Scientist: The target is a chemokine interleukin-8-like domain-containing protein from Salmoninae: MKCVIKCYSFCLLFLTAFLMHRRQRCLCLKTRDRVNSSNIVQSTVHQRSAMCDHVEIVVKLKIPSKHICLNPDSKMGRRIQTKWNLKN

The starting nanobody, numbered sequentially rather than by an antibody scheme, is: QVQLQESGGGLVQAGGSLRLSCAASGRTSSIDSMGWFRQAPGKEREFVATINLRDGDTYYTDSVKGRFTISRDNAKNTVYLQMNSLKPDDTAVYYCAAHDDRDDDYDDGEFKLYWGQGTQVTVSS

Where do they meet?

Colleague: Mainly along the target's Lys60 to Lys66, where lysines flank a loop containing Ile63, Pro64 and Ser65. A second target loop contributes Arg32, Arg34 and Asn36. The nanobody brings all three CDRs, plus framework Phe37 and Phe47. Every structure here is computed, and every verdict on binding comes from a prediction of the interface, not a measurement.

Scientist: The starting design is our incumbent, the best so far. What does N52Y do to it?

Colleague: That variant is expected to be a much weaker binder. Asn52 in CDR2 rests against the target's Ser65 and hydrogen-bonds to its backbone. With tyrosine, no reliable complex emerges, perhaps because the ring is too bulky for that close approach.

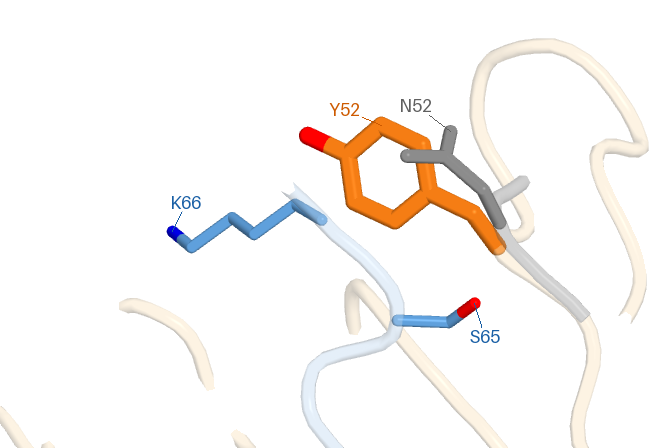
N52Y beside target Ser65 and Lys66, with the old side chain gray, the new one orange and target residues blue. These views use one predicted model apiece and draw its polar contacts as dashes; only those that persist from model to model count as bonds in the text.

Scientist: And S33L/Y59H?

Colleague: A far weaker binder is expected, with no dependable pose. Ser33 in CDR1 touches the target's Pro64 and Ser65 and bonds to the Ser65 backbone, which leucine's side chain cannot do. But Tyr59 in CDR2, lying against target Val41 and Lys62, changes too, so the blame is unassigned.

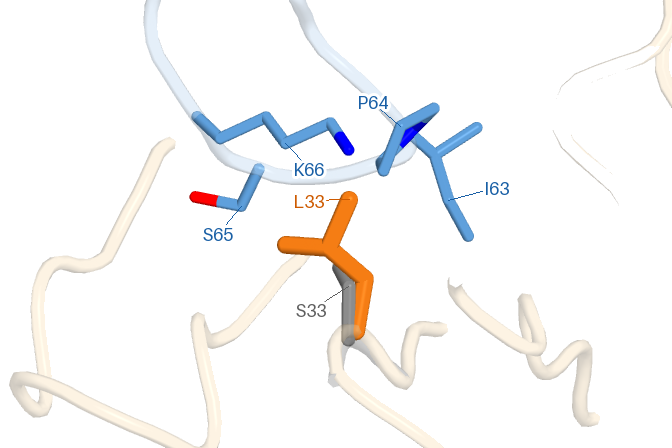
S33L, laid onto the earlier design's pose, with target Ile63 through Lys66.

Scientist: What about D108N, in CDR3?

Colleague: Predicted binding stays about level. Asp108 contacts the target's Arg34 and bonds to it through its own backbone, whereas asparagine only grazes it. The binder's Asp104 also loses its salt bridge to target Arg32. These contacts appear dispensable, and the incumbent stays.

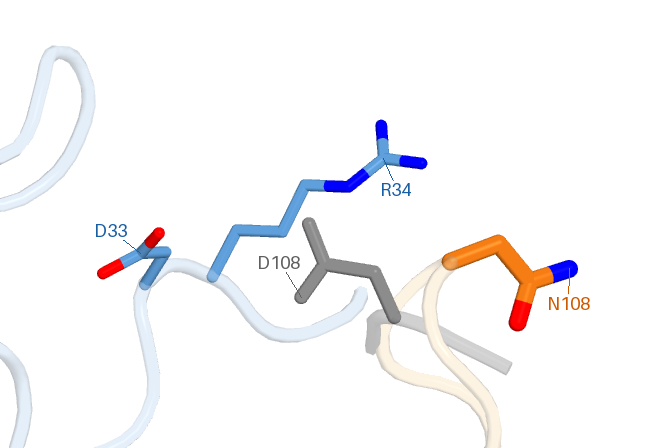
D108N with target Asp33 and Arg34.

Scientist: Suppose they are paired as Y59E/D108N?

Colleague: Again, no real change in binding is expected. Glu59 keeps the target's Val41 and trades Lys62 for a salt bridge with Lys60, while Asn108 only brushes Arg34. Since D108N alone is neutral, the trade at 59 looks roughly even.

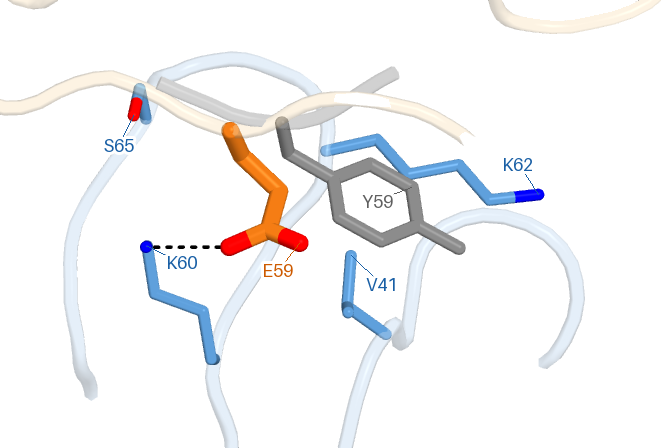
Y59E with target Val41, Lys60, Lys62 and Ser65.

Scientist: How does S33N/F111Y fare?

Colleague: It is expected to be a weaker binder. Asn33 keeps the bond to the target's Ser65 backbone but fits less closely against that residue. In CDR3, Phe111 touches target Arg32, Leu61 and Pro64, and tyrosine exchanges Arg32 for Lys66. Salt bridges from binder Asp32 to Lys66 and binder Asp104 to Arg32 vanish. Either mutation could be responsible.

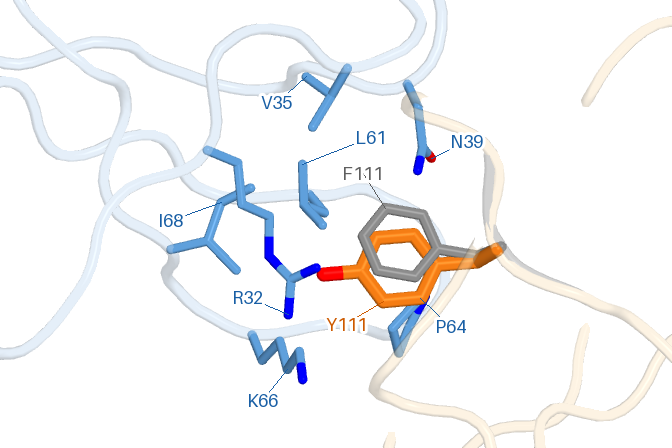
F111Y with target residues including Arg32, Leu61, Pro64 and Lys66.

Scientist: What happens with Y59I?

Colleague: This one is expected to be a stronger binder, and it becomes the incumbent. Isoleucine keeps tyrosine's contacts with target Val41 and Lys62 and adds Lys60 and Ser65. Its compact, branched shape plausibly nestles against the lysines' hydrocarbon stems. Meanwhile binder Thr50 shifts from target Ser65 to Ile63, and Asp104 loses its salt bridge with target Arg32.

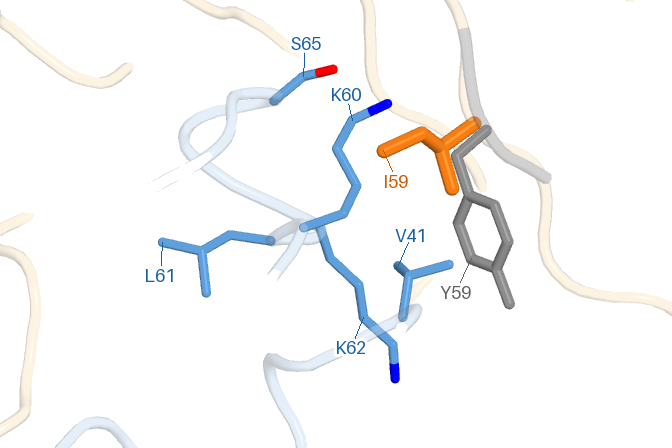
Y59I with target Val41, Lys60, Lys62 and Ser65.

Scientist: From there, S30G/I59H?

Colleague: The prediction is a weaker binder. Position 30 in CDR1 has no lasting target contact as serine or glycine. His59 retains only the target's Val41, and binder Thr50 slips from Ile63 back to Ser65. The lost packing may matter, though glycine could also alter the loop.

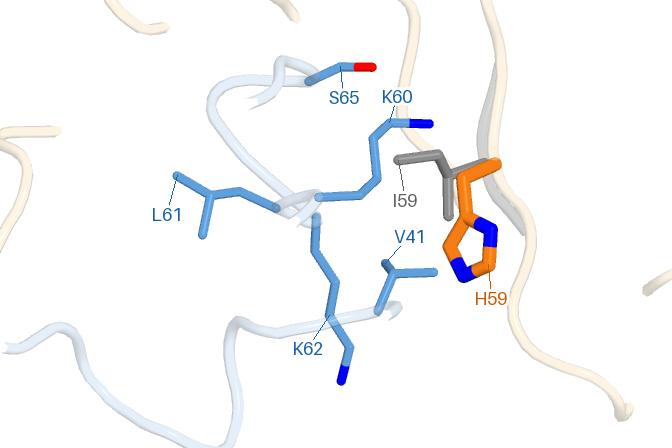
I59H with target Val41, Lys60, Lys62 and Ser65.

Scientist: And F111Y by itself?

Colleague: It should bind about as well as the incumbent, by prediction. Tyrosine preserves the ring's contacts with target Arg32, Leu61 and Pro64 and adds a hydrogen bond to Arg32. Binder Asp104 regains its Arg32 salt bridge, while binder Asp32 loses the one to Lys66. This tolerance points toward S33N as the earlier problem, although the background differs.

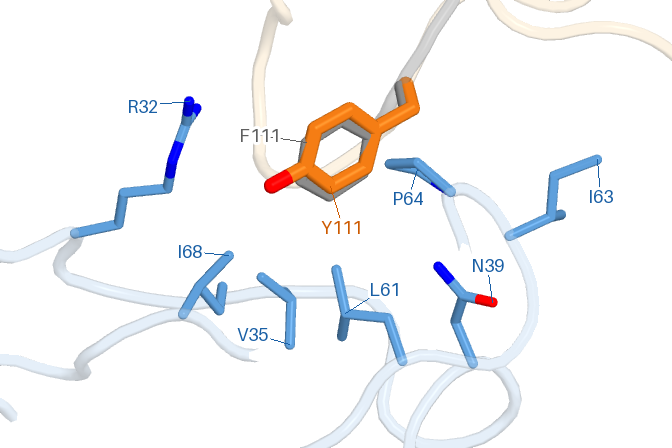
F111Y with target residues including Arg32, Leu61 and Pro64.

Scientist: What comes of D57S/Y106W?

Colleague: Expected binding hardly moves. Serine gives up the salt bridge from Asp57 in CDR2 to the target's Lys60. In CDR3, Tyr106 only skims target Arg32, and tryptophan finds no stable partner. Binder Asp105 picks up a bridge to Arg32 as Asp104 loses one to Lys66, so the charged contacts may partly compensate for one another.

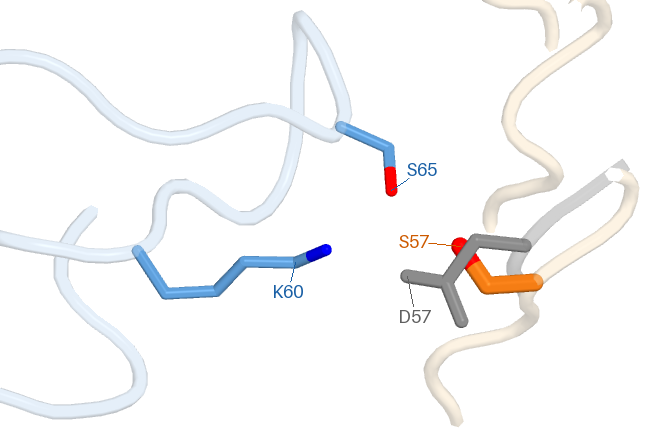
D57S with target Lys60 and Ser65.

Scientist: How about S33H/H99R?

Colleague: A much weaker binder is expected, and its placement is uncertain. Both Ser33 and CDR3's His99 normally sit against the target's Pro64. Larger side chains could crowd that spot, and arginine adds positive charge near a lysine-rich stretch.

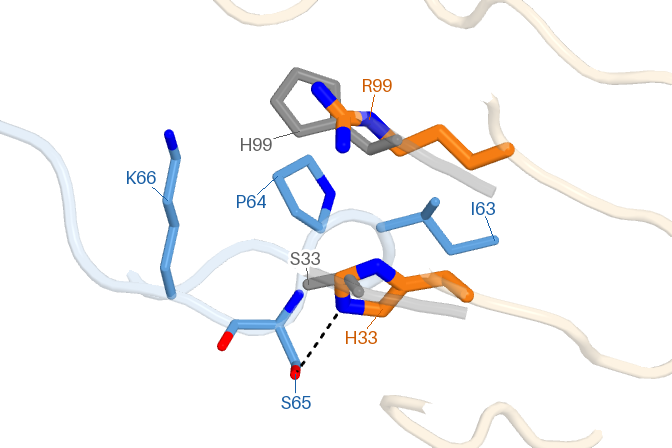
S33H/H99R with target Ile63 through Lys66.

Scientist: Then D32E/G109I?

Colleague: That pair is expected to make a weaker binder. Glu32 in CDR1 keeps the salt bridge to target Lys66 and adds packing. Ile109 in CDR3 touches target Arg34, Val35 and Asn36, but glycine's backbone-to-backbone bond with Asn36 is gone. Binder Thr50 also loses its packing against Lys62 and Ile63. The new contacts may come at the price of a poorer fit on that loop.

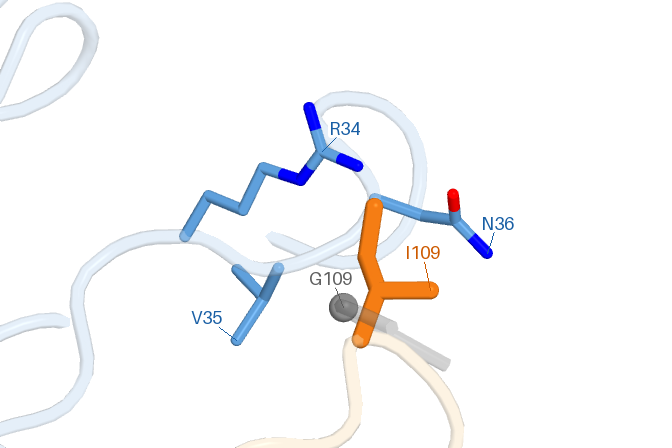
G109I with target Arg34, Val35 and Asn36.

Scientist: Does D104E change anything?

Colleague: It is expected to be neither a stronger nor a weaker binder. Asp104 bridges to the target's Lys66 and bonds through its backbone to Arg32, whereas glutamate holds neither. Neighboring Asp105 engages Arg32, suggesting that this acidic loop has spare partners to offer.

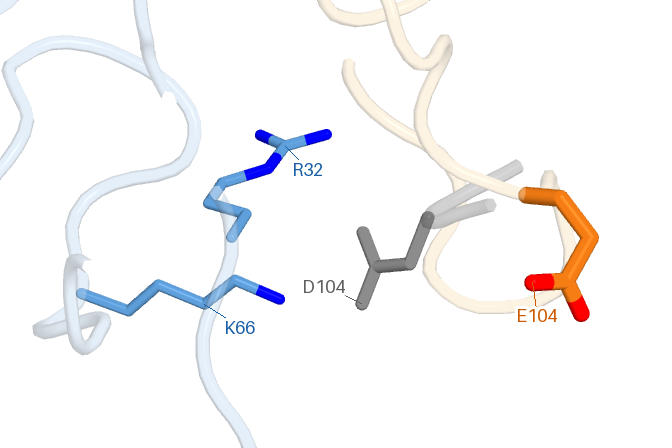
D104E with target Arg32 and Lys66.

Scientist: What about I59R/L113N?

Colleague: The expectation is a far weaker binder. Arg59 reaches the backbone of target Leu61 and Lys66 but leaves Val41 and Lys62, and binder Asp57 loses its bridge to Lys60. In CDR3, Asn113 largely abandons leucine's contact with target Ile63. A positive charge among lysines and a polar group beside isoleucine are both plausible costs.

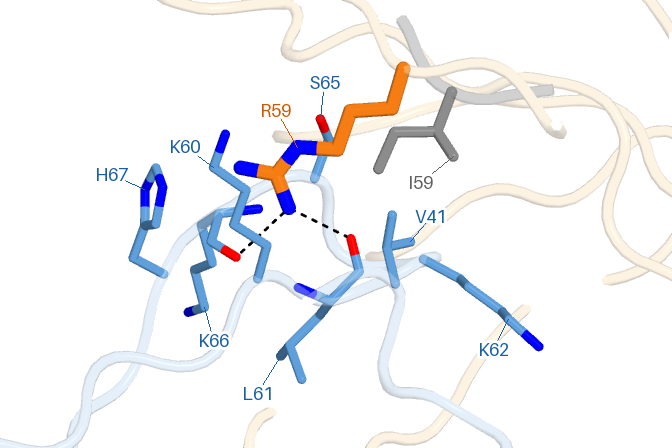
I59R with target residues including Val41, Lys60, Leu61, Lys62 and Lys66.

Scientist: And T50Q/H99M?

Colleague: This is also expected to be a much weaker binder, without a trustworthy pose. Thr50 in CDR2 bonds to the target's Lys62 backbone and nestles against Lys62 and Ile63. Glutamine may be too long for that, and methionine removes the His99 ring from target Pro64.

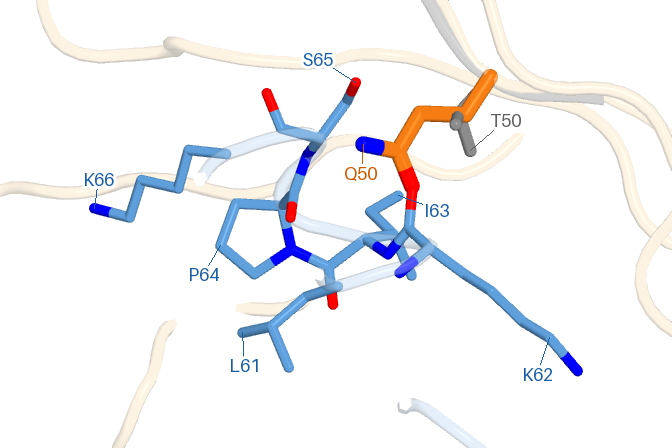
T50Q, laid onto the earlier design's pose, with target Leu61 through Lys66.

Scientist: The same positions as T50D/H99I?

Colleague: Predicted binding again falls sharply, and the model cannot settle on a complex. Aspartate puts a charge where threonine meets the target's backbone and nonpolar Ile63, while isoleucine replaces a flat ring beside Pro64. Neither position changes alone, so their effects cannot be separated.

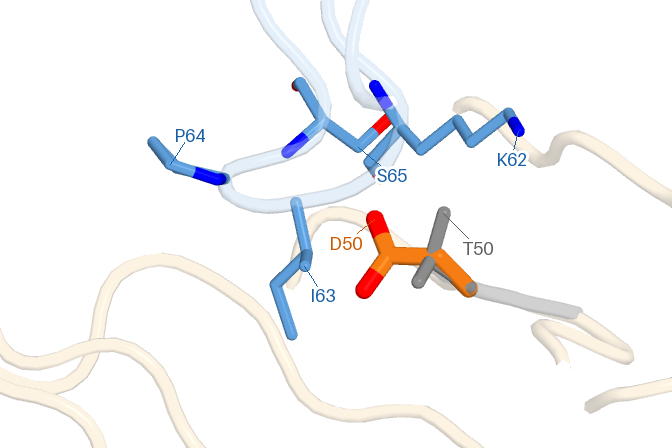
T50D, laid onto the earlier design's pose, with target Lys62 through Ser65.

Scientist: How does R54F/I59H do?

Colleague: It is expected to be a stronger binder and takes over as incumbent. His59 gives up target Val41 and Lys60, keeps Lys62 and Ser65, and hydrogen-bonds to Ser65. Binder Ser33 closes in on Ser65, and Phe47 moves from Lys62 to Ile63, which Leu113 releases. Position 54 in CDR2 makes no persistent contact either way, though removing arginine might ease repulsion from this basic surface. Since I59H is also in a weaker variant, its value seems to depend on context.

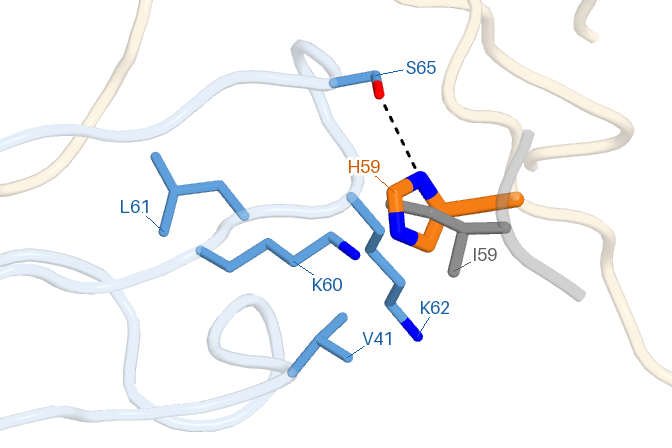
I59H with target Val41, Lys60, Lys62 and Ser65.

Scientist: On that incumbent, I51N/F111V?

Colleague: A far weaker binder is predicted. Phe111 spans the target's Arg32, Val35, Leu61 and Pro64, while valine reaches only Pro64. Losing the ring is a likely cost. Position 51 in CDR2 only grazes target Ser65 either way, but a polar replacement could disturb the nanobody's own packing.

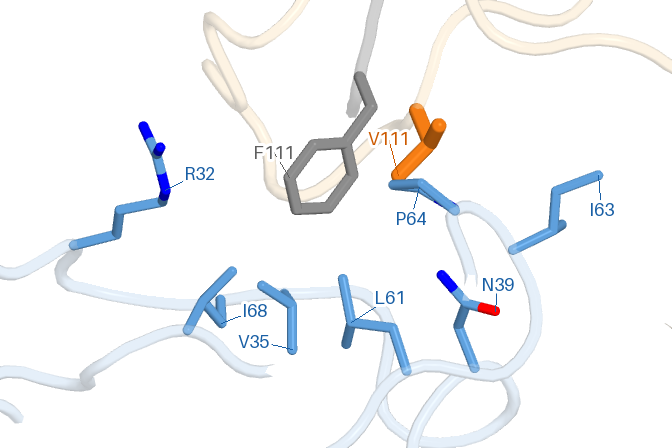
F111V with target residues including Arg32, Val35, Leu61 and Pro64.

Scientist: And S30G/Y106R?

Colleague: Expect a stronger binder, which becomes the incumbent. Gly30, like serine, stays clear of the target, and Arg106 only brushes target Arg32, where tyrosine has no regular contact. Binder Asp101 gains a salt bridge to target Lys30. The mutated residues' own contacts don't explain the gain, so a change in loop shape is only a guess.

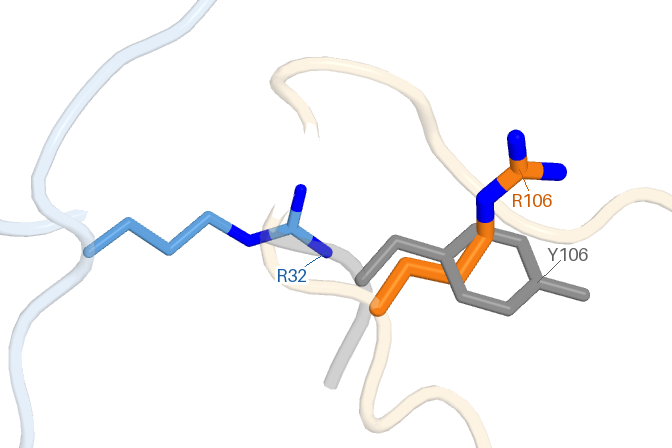
Y106R with target Arg32.

Scientist: Which design is best overall?

Colleague: That last one, carrying S30G/R54F/Y59H/Y106R relative to the start. It is expected to be a much stronger binder than the starting nanobody, and its interface is modelled with confidence. Its sequence is: QVQLQESGGGLVQAGGSLRLSCAASGRTSGIDSMGWFRQAPGKEREFVATINLFDGDTHYTDSVKGRFTISRDNAKNTVYLQMNSLKPDDTAVYYCAAHDDRDDDRDDGEFKLYWGQGTQVTVSS

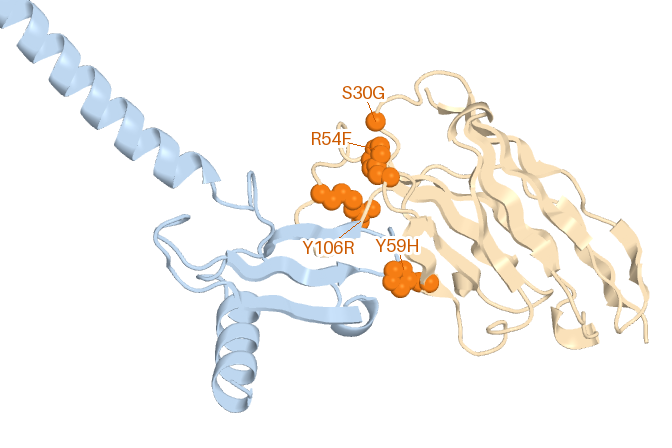
The final complex, target pale blue and binder pale orange, with side chains that differ from the start as orange spheres.

Scientist: So what does this target want from a binder?

Colleague: The predictions favor a close fit around its Lys62 to Ser65 loop. Small polar side chains on the binder, Ser33, Thr50 and Asn52, bond to that backbone, while His99 meets Pro64 and Phe37 and Phe47 cover Ile63. Binder position 111 appears to want an aromatic ring against target Leu61 and Pro64. Position 59 is adaptable: isoleucine helps through packing, and histidine suits it in some contexts, where it bonds to Ser65.

Acidic binder residues, Asp32, Asp57, Asp101 and Asp104 in the final design, complement the target's Lys30, Arg32, Lys60 and Lys66, though individual salt bridges often seem replaceable.

The predictions disfavor bulk at binder position 52. With less certainty, because the mutations come in pairs, they also disfavor enlarging Ser33, replacing Thr50 or His99, shrinking Phe111, and combining arginine at 59 with a polar residue at 113. Added contacts help little if the fit around the target's central loop suffers.